# Substitutions in a minibinder against the Haliscomenobacter CI repressor

The target was the CI repressor from Haliscomenobacter: MVDKGFAARLKILADALDLKQHNIYKDMKTSSARVSNVFNSVNNPSYEFLQSFLTAYPNVNINWLLTGEGEMLLNDNNVVREPDERKWNSADLRKRVDHIEAFLREKFKGF

The starting minibinder was: MSEMEQIFSLMEDLMISFINIMAGEMVNASSEEQKQKSKKIRLVNKKFRKFKRALRKGEKISKKDLEEFLKLAA

All structures were predicted, and every binding outcome was computed from their interfaces rather than measured.

1. For the p.Lys63Pro variant, predicted affinity held steady. In the binder's third helix, Lys63 had hydrogen-bonded to the backbone of target Gly110 and rested against target Phe111. Proline kept only the packing, so the bond appeared dispensable. The starting design remained the baseline.

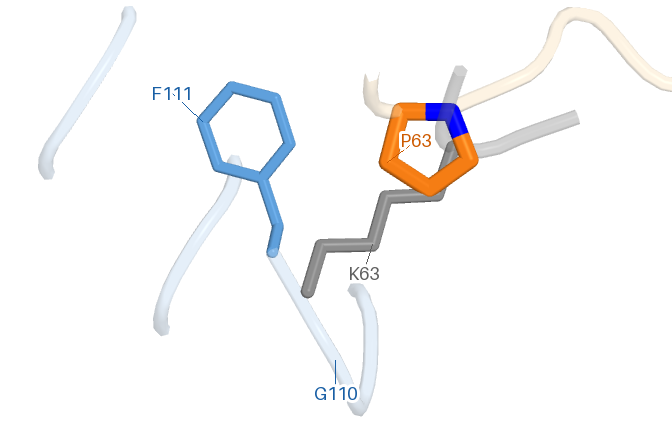
Binder p.Lys63Pro beside target Gly110 and Phe111, with the old side chain gray, the new one orange and target residues blue. These views use one predicted model apiece and draw its polar contacts as dashes; the description keeps to bonds found in a majority of the models.

2. With p.Glu67Arg, predicted binding went up. The third-helix glutamate had only grazed target Phe111, whereas arginine lay against it and hydrogen-bonded to the target's Gly110 backbone, probably helped by its longer reach and donor groups. This became the baseline.

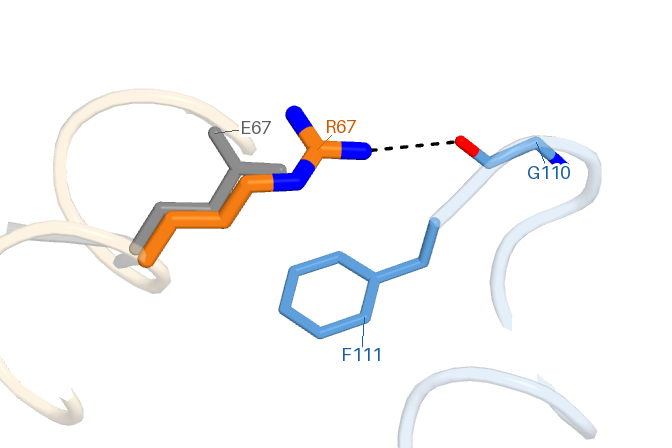
Binder p.Glu67Arg beside target Gly110 and Phe111.

3. The variant combining p.Ala23Ser, p.Met26Leu and p.Arg67Glu was predicted to bind far less tightly than the baseline. Binder Ala23 and Met26 had contacted target Met72 and Ile12, respectively, and Arg67 had held the target's C-terminus. The discarded variant could not be placed reliably, and no single substitution could be blamed.

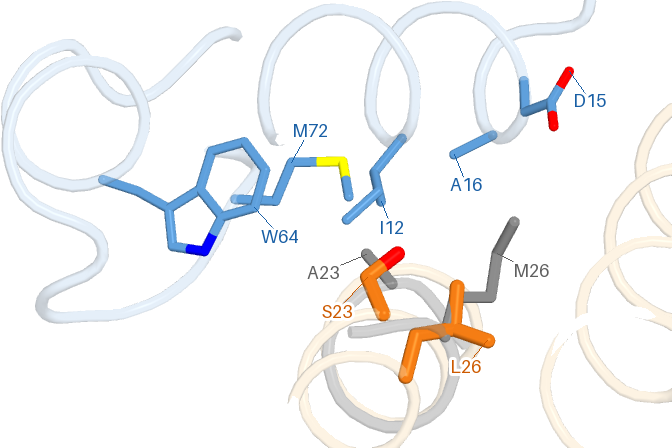
Binder p.Ala23Ser and p.Met26Leu near target Ile12, Trp64 and Met72.

4. For p.Ser17Gln, computed affinity stayed about level. Serine, in the binder's first helix, had touched and hydrogen-bonded to target Arg96. Glutamine preserved the bond and shifted its packing to target Trp88 and Leu93, apparently an even trade, so serine stayed.

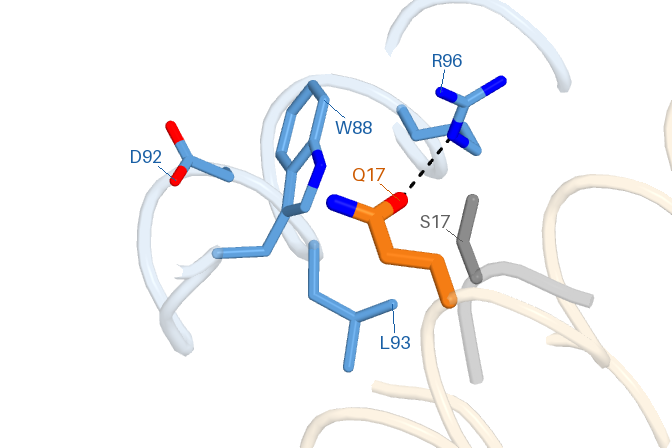
Binder p.Ser17Gln among target Trp88, Leu93 and Arg96.

5. With p.Ile16Met and p.Ala73Ser, modelled binding went down, and neither was kept. Binder position 16 exchanged contact with target Asn75 for Leu73, while position 73 remained at the fringe of target Leu93 and Val97. These modest changes did not clearly explain the decline.

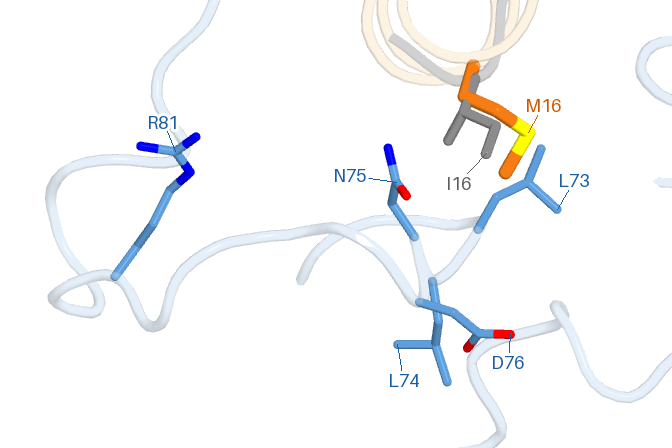
Binder p.Ile16Met near target Leu73 and Asn75.

6. The variant carrying p.Gln6Glu, p.Gly24Asp and p.Asn45Arg was predicted to bind more tightly than the baseline. Binder Glu6 settled against target Phe103, Asp24 formed a salt bridge with target Lys87 where glycine had offered nothing steady, and Arg45 reached from the second helix to touch target Leu17 and hydrogen-bond to its backbone. Any of them could have contributed, and all three were carried forward.

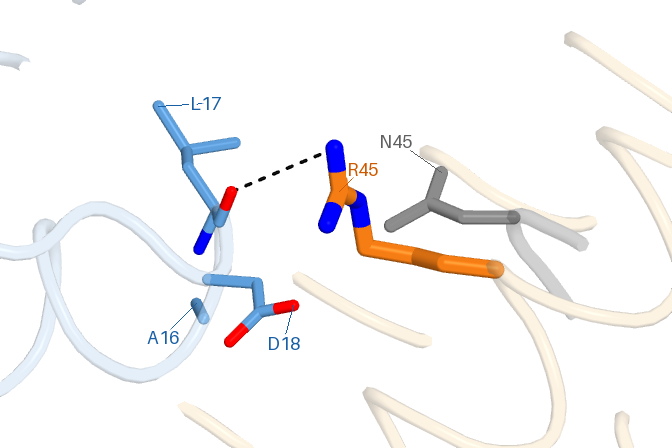
Binder p.Asn45Arg beside target Ala16, Leu17 and Asp18.

7. For the p.Arg67Glu reversion, predicted affinity was essentially unchanged, although the contacts from this position to target Gly110 and Phe111 disappeared. Arginine stayed, but its earlier advantage seemed to depend on context, perhaps mattering less once the binder had additional anchors.

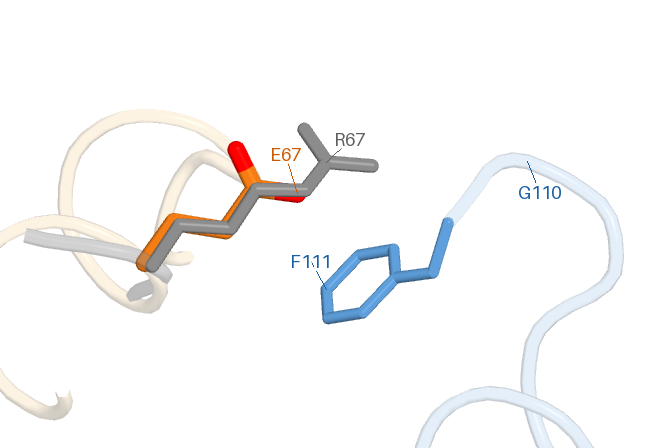
Binder p.Arg67Glu beside target Gly110 and Phe111.

8. With p.Ala73Met, computed binding stayed put. Near the end of the binder's third helix, both side chains merely brushed target Leu93, suggesting that the extra bulk had nothing to fill. Alanine was retained.

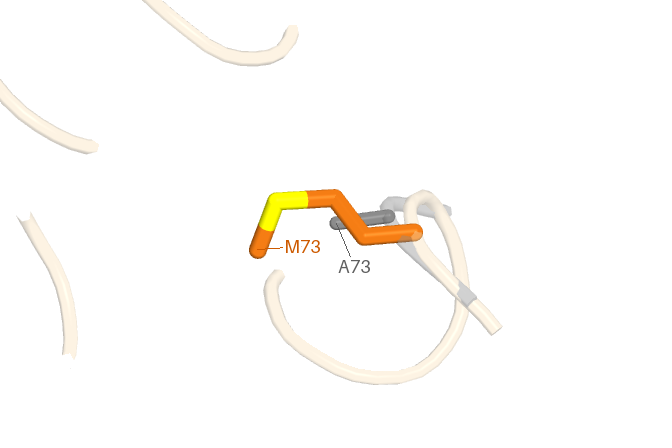
Binder p.Ala73Met, with no target residue close enough to draw.

9. The modelled complex with p.Arg45Met was weaker than the baseline. Methionine still leaned on target Leu17, but its side chain could not donate a hydrogen bond to the backbone. That suggested arginine's polar tip mattered beyond the packing of its stem, and Arg45 stayed.

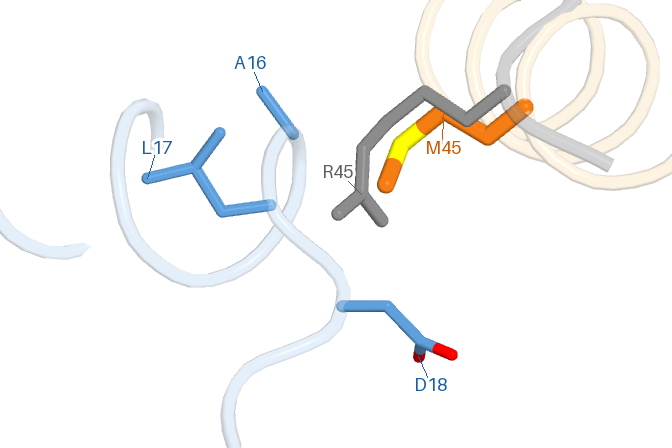
Binder p.Arg45Met beside target Ala16, Leu17 and Asp18.

10. For p.Ser17Gln, retried on the current baseline, predicted affinity improved. Here binder Ser17 lacked its earlier bond to target Arg96 and only skimmed target Trp88 and Leu93. Glutamine's packing against the Trp88 ring was therefore plausibly a net gain this time, and it was adopted.

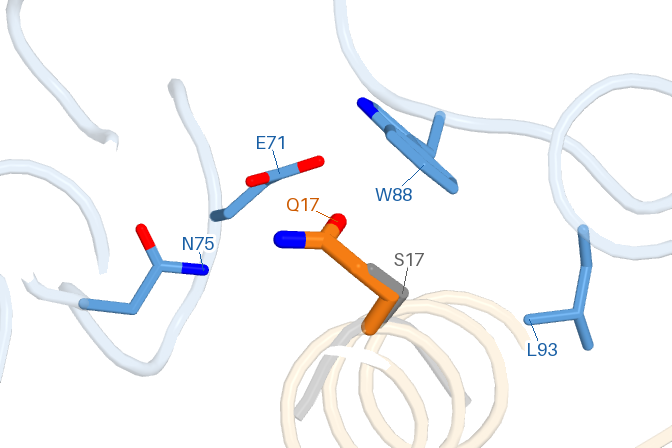
Binder p.Ser17Gln near target Trp88 and Leu93.

11. With p.Leu14Lys and p.Arg67Val, predicted binding fell sharply. Binder Leu14 had nestled among target Leu93, Arg96, Val97 and Ile100. Lysine met target Trp88 instead, the binder shifted, and its Ile7 lost target Leu104 and Phe108. Binder Val67 kept target Phe111 but lacked the backbone bond. Since losing Arg67 had been tolerated before, charge in a hydrophobic patch was the likelier culprit, though it was not tested alone. Both were dropped.

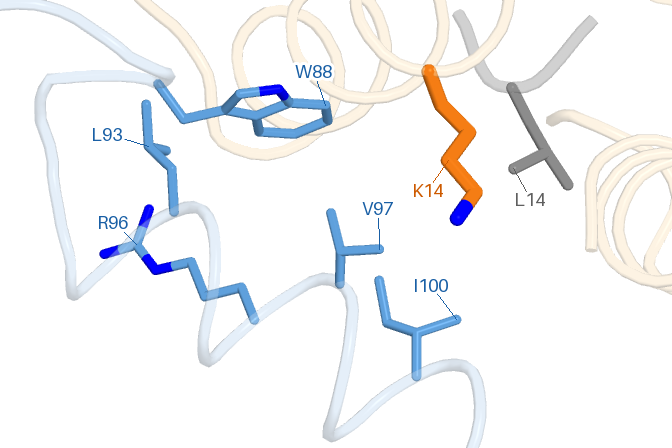
Binder p.Leu14Lys with target Trp88, Leu93, Arg96, Val97 and Ile100.

12. The variant with p.Glu3Leu, p.Glu25Gln and p.Met26Val was predicted to bind less tightly than the baseline. Binder Leu3 gained packing against target Phe103, Lys107 and Phe108, position 25 still scarcely reached target Ser90, and Val26 kept target Ile12. Elsewhere, binder Leu66 lost target Phe111. The cause was unclear, but the added packing did not carry the combination, which was set aside.

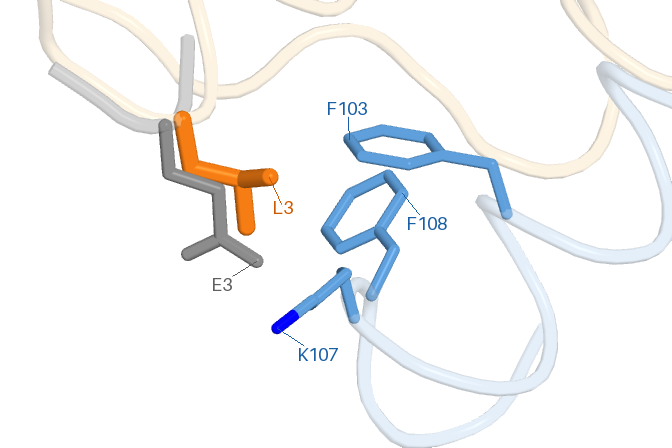
Binder p.Glu3Leu beside target Phe103, Lys107 and Phe108.

13. For p.Ile41Met with p.Lys63Pro, computed affinity improved, and both entered the baseline. Binder Met41 stayed against target Ala16, while nearby binder Arg45 gained a bond to that alanine's backbone. Binder Pro63 gave up a bond to the target's Lys109 backbone and sat against target Phe108 and Gly110. Proline alone had been neutral, but on a different baseline, so the credit could not be divided.

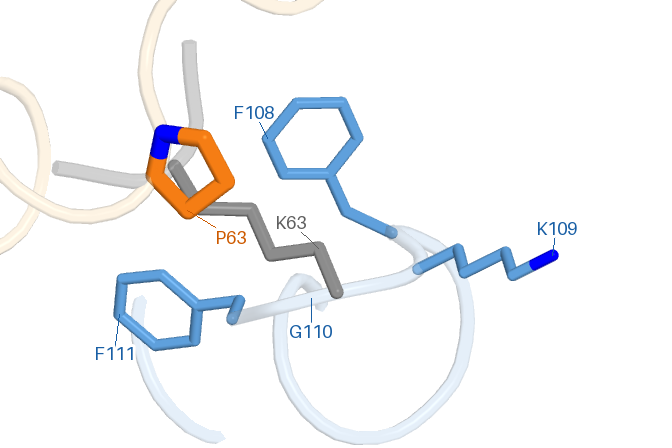
Binder p.Lys63Pro beside target Phe108, Lys109, Gly110 and Phe111.

14. With p.Met41Asn, modelled binding dropped steeply. The shorter, polar side chain almost lost touch with target Ala16, whose methyl group presumably favored a nonpolar partner such as isoleucine or methionine. Binder Asp24 also lost a hydrogen bond to target Trp64. Methionine was kept.

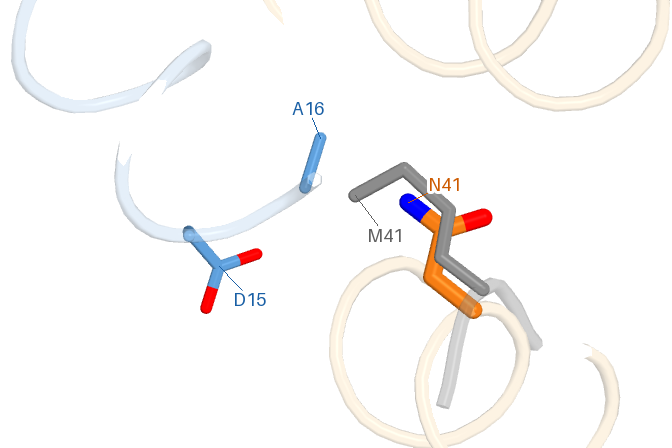
Binder p.Met41Asn beside target Asp15 and Ala16.

15. The p.Ser9Thr variant was predicted to bind about as tightly as the baseline. Neither side chain at this first-helix position made a lasting target contact, consistent with the lack of effect, and serine remained.

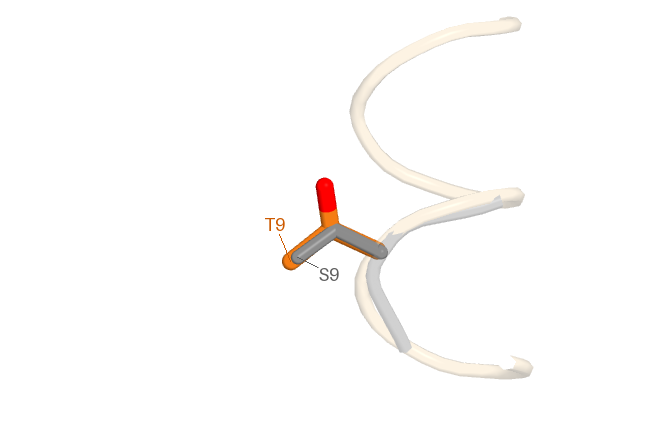
Binder p.Ser9Thr, with no target residue near enough to show.

16. For the variant with p.Asn20Leu, p.Lys60Val and p.Leu70Arg, predicted affinity declined greatly, and no reliable binding arrangement emerged. Binder Asn20 and Lys60 had bonded to the target backbone at Leu73 and Lys109, respectively, while binder Leu70 had lain against target Val97, Ile100 and Phe111. Removing those bonds or burying a charge could each have hurt. None was retained.

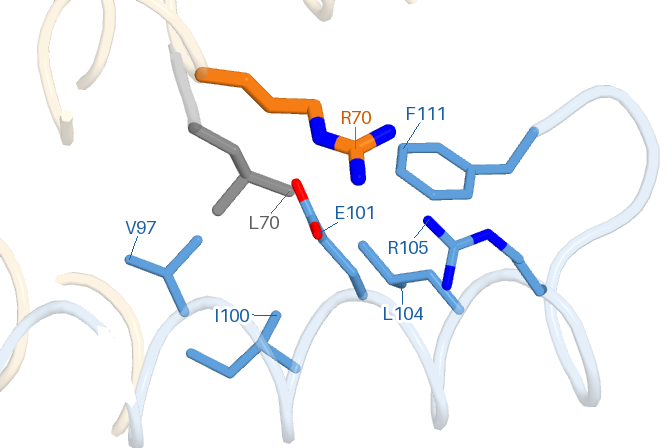
Binder p.Leu70Arg, laid onto the earlier design's pose, near target Val97, Ile100 and Phe111.

17. With p.Ile21Val, computed binding went up, and valine joined the baseline. Both side chains packed from the first helix against target Trp88, Asn89 and Leu93. The smaller one may have fitted more comfortably, but the unchanged contacts offered no explanation.

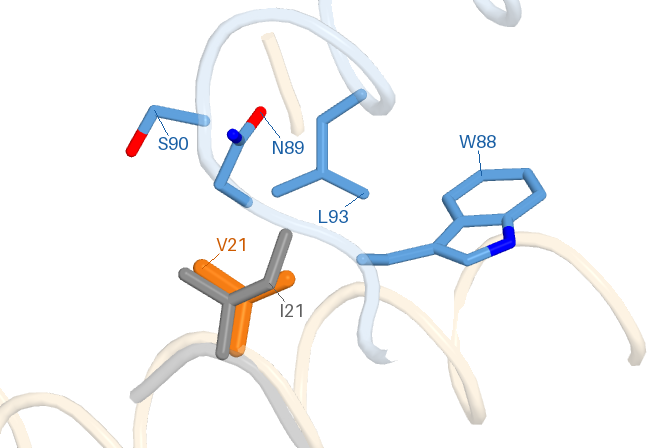
Binder p.Ile21Val among target Trp88, Asn89 and Leu93.

18. The modelled complex with p.Asn20Val was far weaker than the baseline. Valine preserved packing against target Glu71 and Leu73 but lost the hydrogen bonds to the target's Met72 and Leu73 backbone, and binder Asp24 lost its bond to target Trp64. Asparagine stayed, its amide apparently securing this loop as packing alone could not.

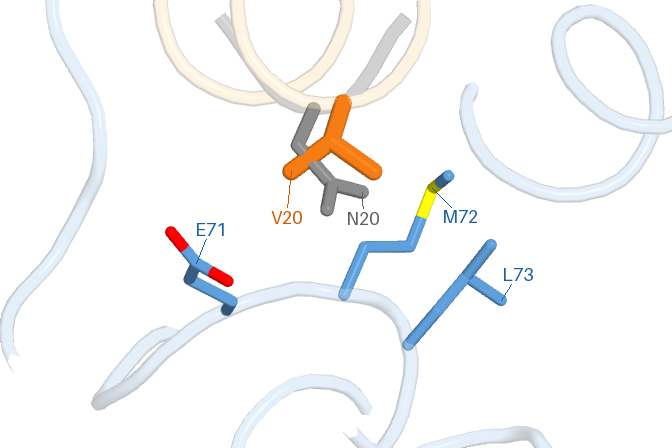
Binder p.Asn20Val beside target Glu71, Met72 and Leu73.

The best design, from variant 17, carried p.Gln6Glu, p.Ser17Gln, p.Ile21Val, p.Gly24Asp, p.Ile41Met, p.Asn45Arg, p.Lys63Pro and p.Glu67Arg, and was predicted to bind far better than the start: MSEMEEIFSLMEDLMIQFINVMADEMVNASSEEQKQKSKKMRLVRKKFRKFKRALRKGEKISPKDLREFLKLAA

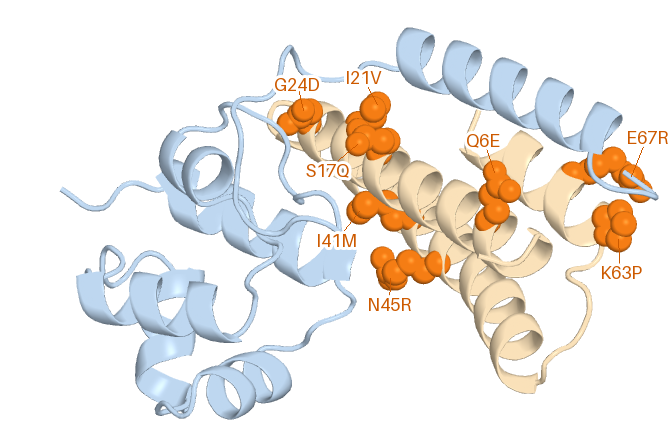
The final complex, with the target pale blue, the binder pale orange and side chains that differ from the start as orange spheres.

Overall, the predictions favored a hydrophobic binder face, including Ile7, Leu10, Met11, Leu14, Phe18, Leu66 and Leu70, against the target's stretch from Leu93 to Phe111. Beside target Trp88, they preferred a compact valine at binder position 21 and, depending on context, glutamine at 17. Target Ala16 was best met by a sizeable nonpolar side chain at binder position 41.

Around that packing, they favored hydrogen bonds to the target backbone, most clearly from binder Asn20 and Arg45, and less consistently from Arg67. Binder Asp24 paired with target Lys87, although its contribution was never isolated, and substitutions at binder positions 9 and 73 offered no gain. The predictions argued against replacing the donors at 20 and 45 with nonpolar residues, against a short polar residue at 41 and, on the evidence of combined substitutions only, against positive charge at 14 or 70.